Designing a nanobody against an archaeal DUF302 protein

The target is a DUF302 domain-containing protein from a Thermoprotei archaeon, and the sequence used may be just one domain of it. The binding site spans a helix bearing both acidic and hydrophobic side chains, neighboring strands and a loop.

Target sequence: MRITKTFSIKGDAEKVFDYLVEYFTFKLEFPYRIRRVIPYDIENIFIPKTIIFERGSGMASFTGARIEKCKTTLRVTLVLKPEGEVLVTCDYDVKTYGTSLASDIAILKKEAEDMVKYIVESGV

Starting nanobody: EVQLVESGGGQVETGGSLRLSCQASGSLSSLRLMAWFRQRPGKEREFVATIIIRFGLPTYGSSVKGRFTISRDNAKSTVYLQMNSLKPEDTAVYYCYARRYNRRSWGQGTQVTVSS

Here is the predicted structure of the unmutated complex.
Amino acid sequence: MRITKTFSIKGDAEKVFDYLVEYFTFKLEFPYRIRRVIPYDIENIFIPKTIIFERGSGMASFTGARIEKCKTTLRVTLVLKPEGEVLVTCDYDVKTYGTSLASDIAILKKEAEDMVKYIVESGV
Amino acid sequence: EVQLVESGGGQVETGGSLRLSCQASGSLSSLRLMAWFRQRPGKEREFVATIIIRFGLPTYGSSVKGRFTISRDNAKSTVYLQMNSLKPEDTAVYYCYARRYNRRSWGQGTQVTVSS
């Protein structure tokens, strides 16, 4: 199952990054761990371009557990735009078998939307 | 302004190890990140490693990943760079760097020399 959502967030990019990390690693019932961080070049080393989060297990994927427990790779990419705009793309890769359920897709889309709400409420 | 005091530089043979220290004035919790940069002879200053203080989140330059480790000791307001498997190409002046969201500070640098 692959889901991609892109958001535009106005604010300090370093704060956007910090709250995004906090949201996915500390604020969820089923939190992610950071697998990999890909920095920009020397001029932008302070805000990573891509963060790769992981959660869940292959066992939960096979047993048909809640979608939040299934093995997931979440790639988050930040693009810095002029005038304090940050584009945040959330790419979900969730290990499932069979047809993707609309309810499961809605859960993941809401998780990404709630990330934006968290960032805005924390740093506005 | 944060004051940064580097130590631990010196001369070592290829394959050796060194540990650099950078002590910050005041609490590390007031900083967003600390980092190490280096300037090799005839080259521009380049990124080595960072640590985002709030999360303890390290990042490494590709030439040092797997050989160097950045860490912190909040009680001593100090960040370390453990350098293992040193190569002659690691010969450089190493600079400590600290950043709040809108302010930055540099150390004066410490020389690391790796002989063959």
């Amino acid at each position: 199952m692959r889901i991609t959502k892109t958001f535009s967030i106005k604010g300090d990019a370093e704060k956007v990054f910090d709250y995004l990390v906090e949201y996915f690693t500390f604020k969820l019932e089923f939190p992610y761990r950071i697998r990999r961080v890909i920095p920009y070049d020397i001029e932008n080393i302070f805000i990573p371009k891509t963060i790769i989060f992981e959660r869940g297990s292959g066992m939960a994927s096979f047993t048909g557990a809640r979608i939040e427990k299934c093995k997931t790779t979440l790639r988050v990419t930040l693009v810095l735009k002029p005038e304090g705009e940050v584009l945040v793309t959330c790419d979900y890769d969730v290990k499932t078998y069979g047809t993707s359920l609309a309810s499961d897709i809605a859960i993941l889309k809401k998780e990404a939307e709630d990330m934006v709400k968290y960032i805005v409420e924390s740093g506005v | 302004e944060v004051q940064l005091v580097e130590s631990g530089g010196g001369q070592v043979e290829t394959g050796g190890s060194l540990r650099l220290s950078c002590q910050a004035s005041g609490s590390l919790s007031s900083l967003r990140l600390m980092a190490w940069f280096r300037q090799r002879p005839g080259k521009e200053r380049e990124f080595v490693a960072t640590i985002i203080i709030r999360f303890g989140l390290p990042t490494y330059g590709s030439s040092v990943k797997g050989r160097f480790t950045i860490s912190r000791d909040n009680a001593k307001s100090t960040v370390y760079l453990q350098m293992n498997s040193l190569k002659p190409e690691d010969t450089a002046v190493y600079y400590c760097y600290a950043r709040r969201y809108n302010r930055r500070s540099w150390g004066q640098g410490t020389q690391v020399t790796v002989s063959s």

All structures and binding outcomes here come from computation, and none has been measured. Residues are numbered sequentially along each chain, without an antibody numbering scheme. Edits are always to the binder, and each variant is built on and compared with the incumbent, the best design so far.

1. What does T50F+R99M do? In CDR2, T50 only grazes target I45, while R99 in CDR3 forms a salt bridge with target E14 and rests against target F46. The pair is expected to make little difference, so the starting design remains the incumbent. F50 reaches target F46 and I47, and M99 keeps the F46 contact without the salt bridge. Added packing may offset the lost charge pair, though neither edit is tested alone.

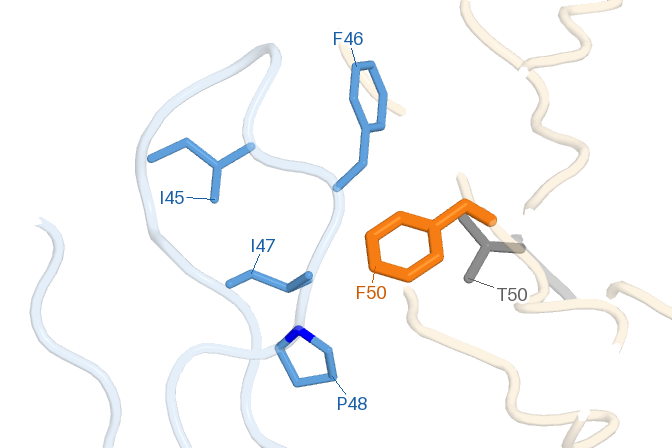
T50F is shown near target I45, F46, I47 and P48, with the old side chain gray, the new one orange and target residues blue. Throughout, dashed lines are the polar contacts of just the one model drawn; a bond that most other predictions lack is treated as absent in the text.

2. How does L33A+T59W fare? L33 in CDR1 lies against target F46, and T59 in CDR2 touches target P39. The variant is computed to be strongly favorable and becomes the incumbent. W59 spreads across target V37, P39, I45, F46 and P48 and hydrogen-bonds to the I45 backbone. A33 still touches F46, now joined by binder A35, although binder I52 loses target F17. The broad indole plausibly suits this hydrophobic surface, and alanine may make room, but their shares cannot be separated.

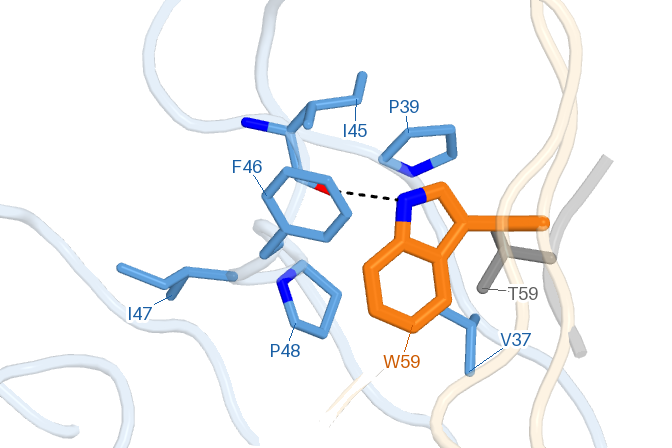
T59W is shown with target V37, P39, I45, F46, I47 and P48.

3. What follows from F55R+Y101D? F55 in CDR2 sits against D18 and V21 on the target helix. Y101 in CDR3 touches target E14 and K15 and hydrogen-bonds to D18. These edits are expected to hurt and are dropped. R55 keeps V21 and hydrogen-bonds to target T25, but D101 makes no lasting contact, and binder R54 loses its salt bridge to target E22. Losing both rings may cost packing, and the acidic helix may repel aspartate.

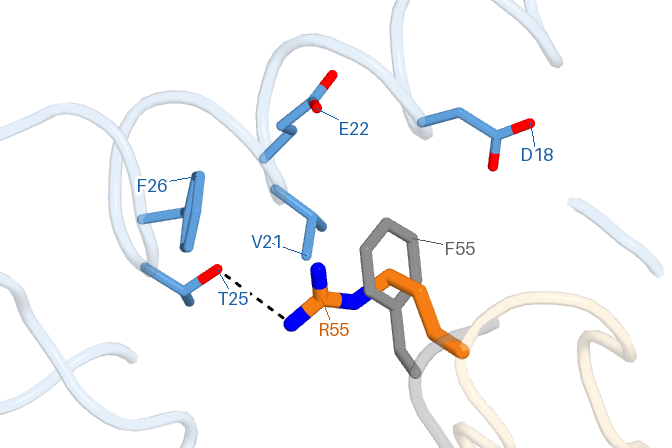
F55R is shown with target D18, V21, E22, T25 and F26.

4. What happens with R100N? This CDR3 arginine has no persistent contact with the target. The edit is computed to be favorable, and the variant takes over as incumbent. N100 has no persistent contact either, so the contacts do not explain the gain.

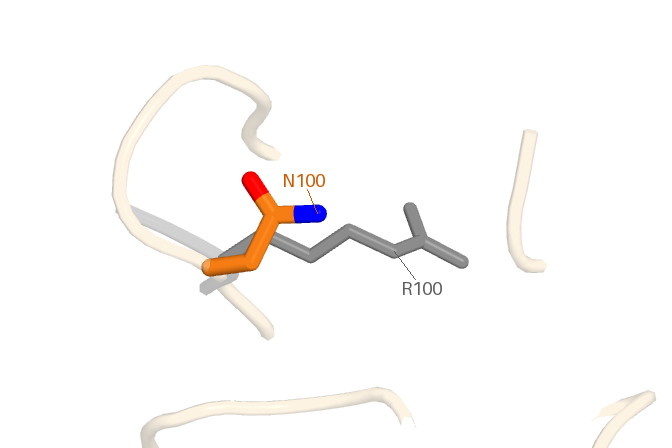
R100N is shown with no target residue close enough to draw.

5. What is the effect of F55Y, which adds a hydroxyl to the ring touching target D18 and V21? It is expected to hurt, and F55 stays. Y55 retains only V21, and binder L57 loses target F17. The hydroxyl may be hard to accommodate, shifting the ring and the loop around it.

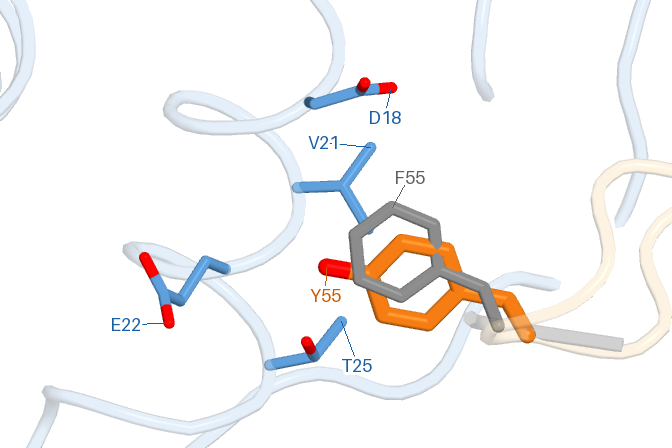
F55Y is shown with target D18, V21, E22 and T25.

6. How does A33L+W59T compare? A33 touches target F46, while W59 covers target V37, P39 and I45 through P48, with a hydrogen bond to the I45 backbone. Restoring the starting residues is computed to be highly unfavorable, so the incumbent stands. T59 reaches only P39. L33 touches F46, but binder A35 and T50 no longer do. A small threonine probably leaves much of this surface uncovered, though leucine may share the blame.

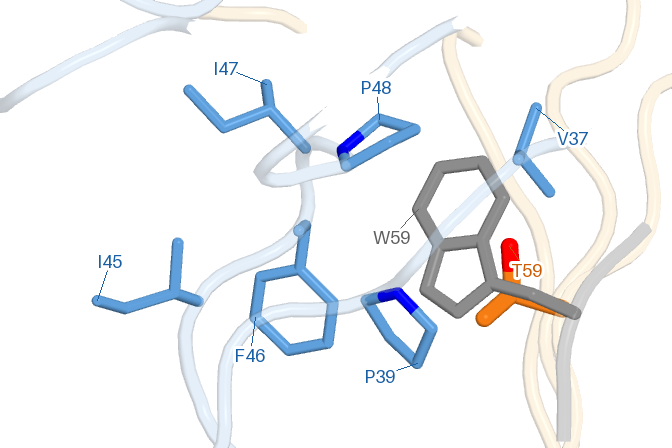
W59T is shown with target V37, P39, I45, F46, I47 and P48.

7. What comes of T50N+F55V? T50 now rests against target F46, and F55 against target D18 and V21. The pair is expected to hurt considerably and is discarded. N50 still meets F46, while V55 keeps only V21. Binder F37 also loses target I45, and W59 loses target I47. Valine may be too short to replace the ring, and a polar amide may sit poorly beside F46.

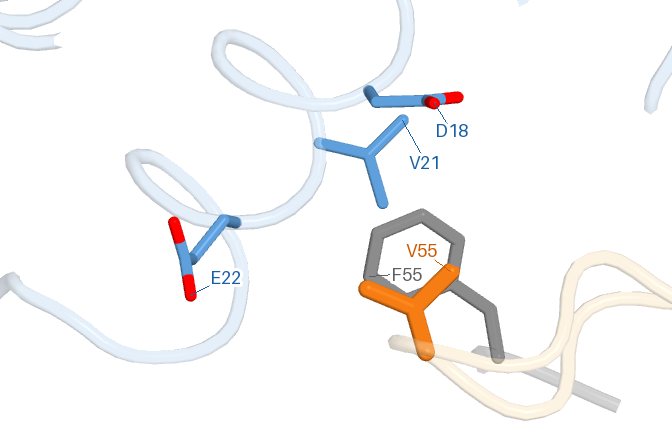
F55V is shown with target D18, V21 and E22.

8. What does W59Y+R99K bring? W59 spans the target surface from V37 to P48, and R99 pairs with target E14 while touching F46. The result is computed to be strongly unfavorable, and neither edit is kept. K99 preserves both contacts. Y59 hydrogen-bonds to the backbone of target I45, F46 and I47 but loses packing against V37 and I47, and binder T50 loses F46. Hydrophobic coverage may matter more here than extra hydrogen bonds, although lysine could also be responsible.

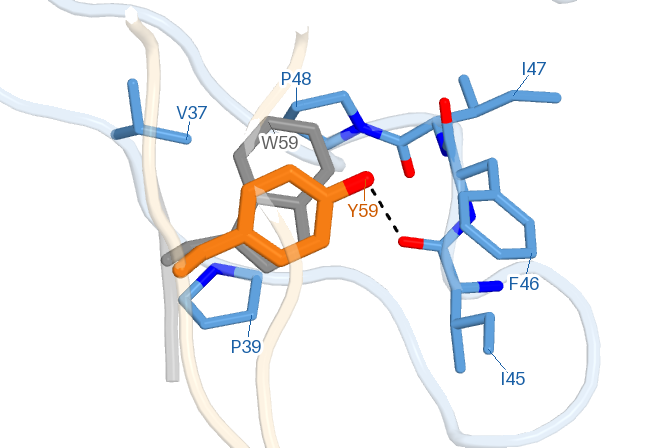
W59Y is shown with target V37, P39, I45, F46, I47 and P48.

9. How does F55Q perform, with an amide replacing the ring beside target D18 and V21? The edit is expected to hurt, leaving the incumbent in place. Q55 touches only V21. A flexible, polar side chain probably covers the helix less well than a flat, nonpolar ring.

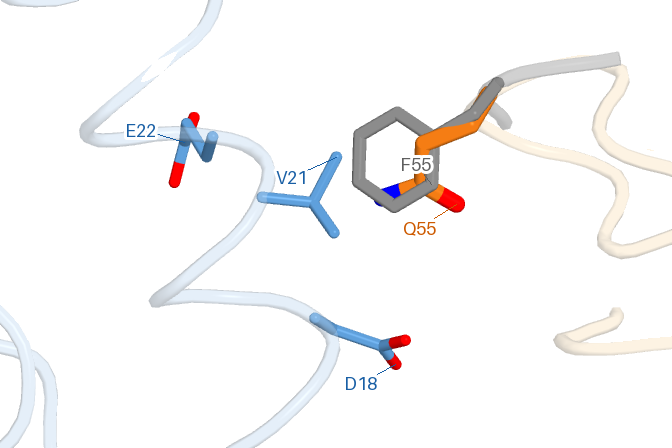
F55Q is shown with target D18, V21 and E22.

10. What does L57I+P58I do? In CDR2, L57 nestles among target F17, I34 and V37, while P58 just brushes V37. The pair is expected to help, and both edits pass into the new incumbent. I57 adds target V21 to its partners, whereas I58 still only brushes V37. Binder I52 regains target F17, and framework F47 trades target I45 for packing and a backbone hydrogen bond with target E43. Binder A33 and F37 lose their hold on target F46 and I45, respectively. Such scattered changes suggest that the binder settles slightly differently, perhaps because proline no longer constrains its backbone.

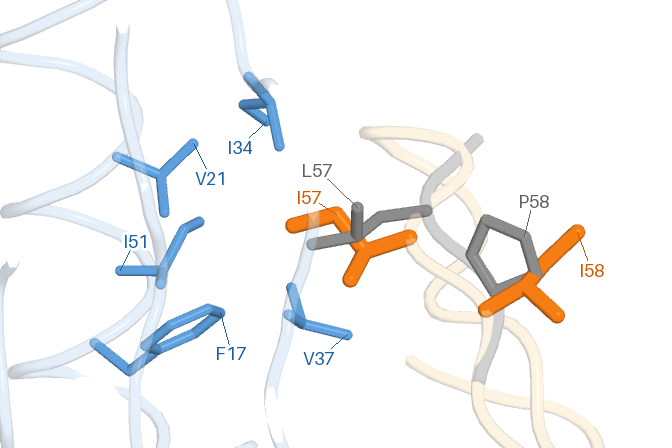
L57I and P58I are shown with target F17, V21, I34, V37 and I51.

11. What happens with R32Y? R32 in CDR1 forms salt bridges with target E14 and D18 and hydrogen-bonds to the backbone of target F46. The edit is computed to be very unfavorable, so arginine stays. Y32 keeps the hydrogen bond and touches target E14, F17 and F46, but the salt bridges vanish, as do binder F47's contacts with target E43. A neutral ring apparently cannot replace a positive charge between these acids.

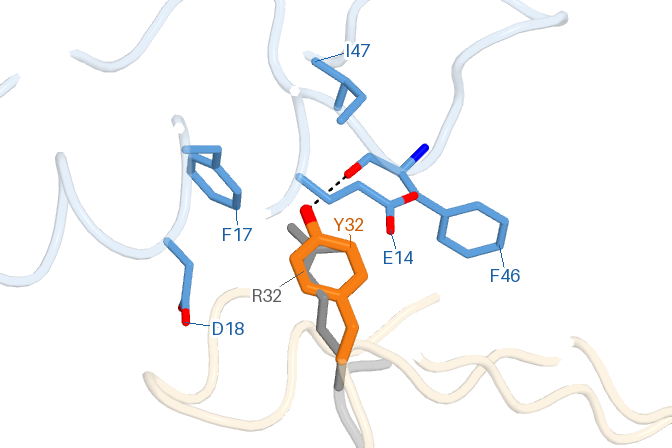
R32Y is shown with target E14, F17, D18, F46 and I47.

12. What is the effect of F55M? In this incumbent, F55 touches target F26 as well as D18 and V21. Methionine is expected to hurt substantially and is not retained. It contacts target V21, E22 and F26 but misses D18. Binder I52 loses target F17, and binder F47 shifts from target E43 back to I45. Hydrophobicity alone seems insufficient, which points to the shape of the phenyl ring.

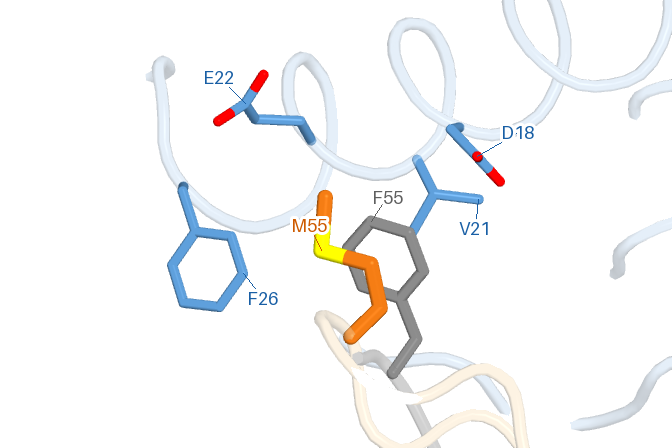
F55M is shown with target D18, V21, E22 and F26.

13. How does A33L+W59T fare now that I57 and I58 are present? A33 only skims target F46, and W59 lies across target V37, P39, F46, I47 and P48. The pair is computed to be unfavorable, though less sharply than before, and is set aside. L33 meets F46, but binder A35 and F37 lose it, and T59 again reaches only P39. Renewed contact between the binder framework and target I45 may soften the loss.

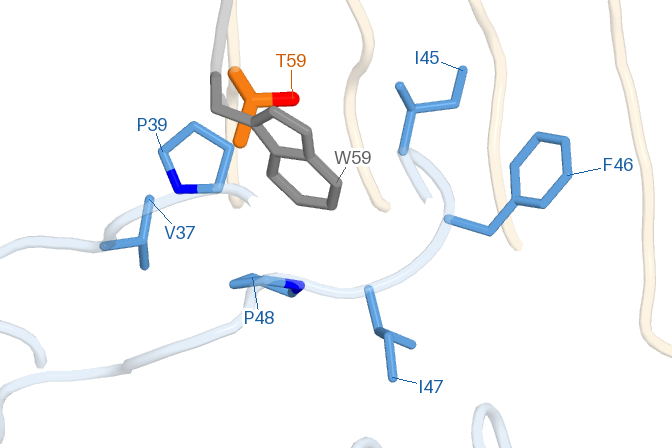
W59T is shown with target V37, P39, I45, F46, I47 and P48.

14. What follows from F55K+Y101E? F55 contacts target D18, V21 and F26, while Y101 touches target E14 and K15 and hydrogen-bonds to D18. The variant is expected to hurt greatly, and the incumbent remains. The prediction yields no reliable binding arrangement, so new contacts cannot be assigned. Removing both rings and placing glutamate near the target's acids are plausible but unconfirmed causes.

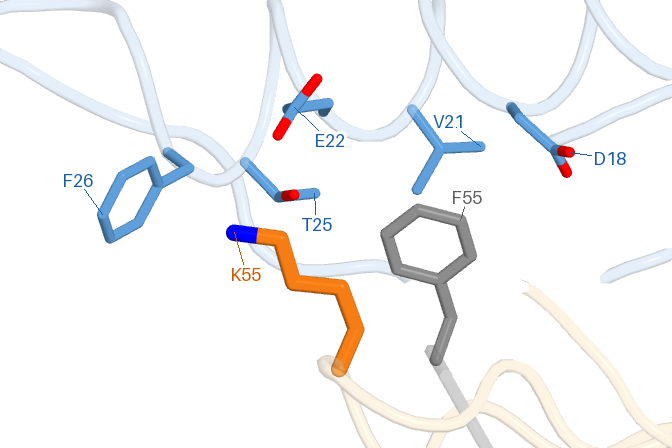
F55K is shown with target D18, V21, E22, T25 and F26.

15. What comes of I52L, at a CDR2 position that leans on target F17? It is computed to be unfavorable, and isoleucine is kept. L52 still touches F17, but binder F47 trades target E43 for I45, and W59 loses target I47 while regaining its hydrogen bond to the I45 backbone. The different branching may nudge the binder into a poorer fit.

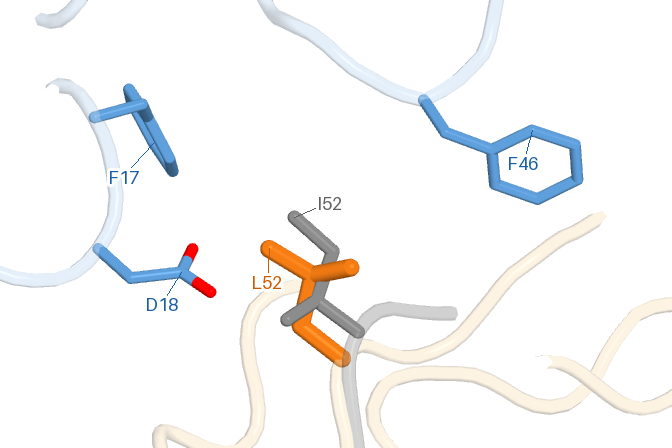
I52L is shown with target F17, D18 and F46.

16. What does I58P do, given that I58 makes only glancing contact with target V37? Restoring proline is expected to hurt greatly, so I58 stays. P58 has no lasting target contact, and binder I52 loses target F17. Proline probably acts through the backbone, altering how CDR2 presents its other side chains. This isolates position 58 as important when I57 is present, but does not show that L57I helps alone.

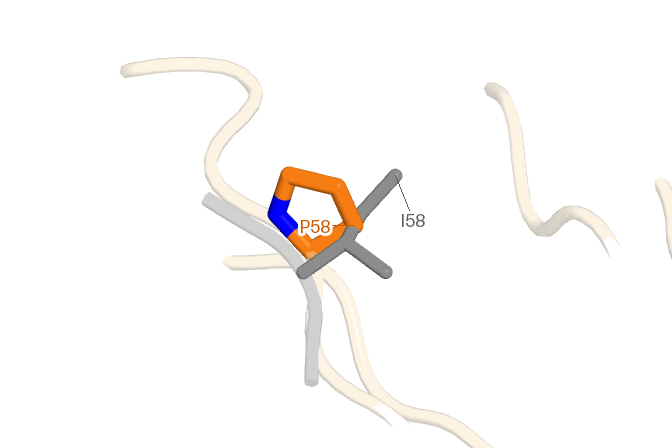
I58P is shown with no target residue close enough to draw.

The best design overall is variant 10, which carries L33A+L57I+P58I+T59W+R100N. Its modelled interface is confident, and it is predicted to bind far better than the starting nanobody.

Final nanobody: EVQLVESGGGQVETGGSLRLSCQASGSLSSLRAMAWFRQRPGKEREFVATIIIRFGIIWYGSSVKGRFTISRDNAKSTVYLQMNSLKPEDTAVYYCYARNYNRRSWGQGTQVTVSS

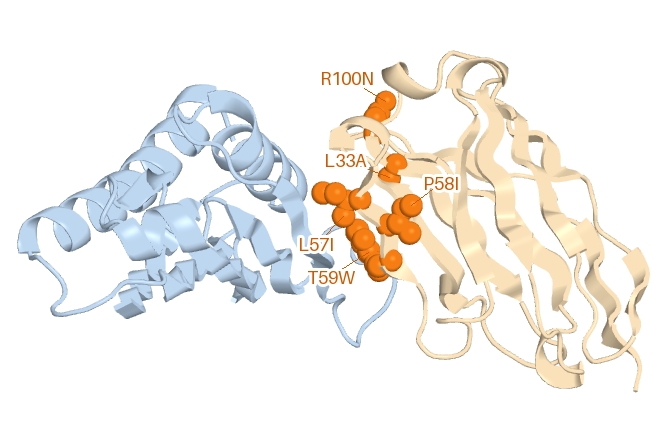
The final complex is shown with the target pale blue, the binder pale orange and the side chains that differ from the start as orange spheres.

For this target, the predictions favor broad hydrophobic coverage alongside positive charges facing the acidic helix. Binder W59, paired with a small A33, covers the surface around target V37, P39 and F46 through P48, while binder A35, F37, T50 and Y97 gather around F46. Binder F55 lies on target D18, V21 and F26, and binder I52 and I57 meet target F17. R32 pairs with target E14 and D18, supported by R99 at E14, R54 at E22 and the hydrogen bond from Y101 to D18. Isoleucine at binder position 58 and asparagine at 100 are favored despite little or no direct contact.

The predictions argue against replacing F55, removing the charge of R32, or putting leucine at 52 or proline at 58. Smaller residues at 59 and acidic ones at 101 also look best avoided, although they appear only in combination with other edits.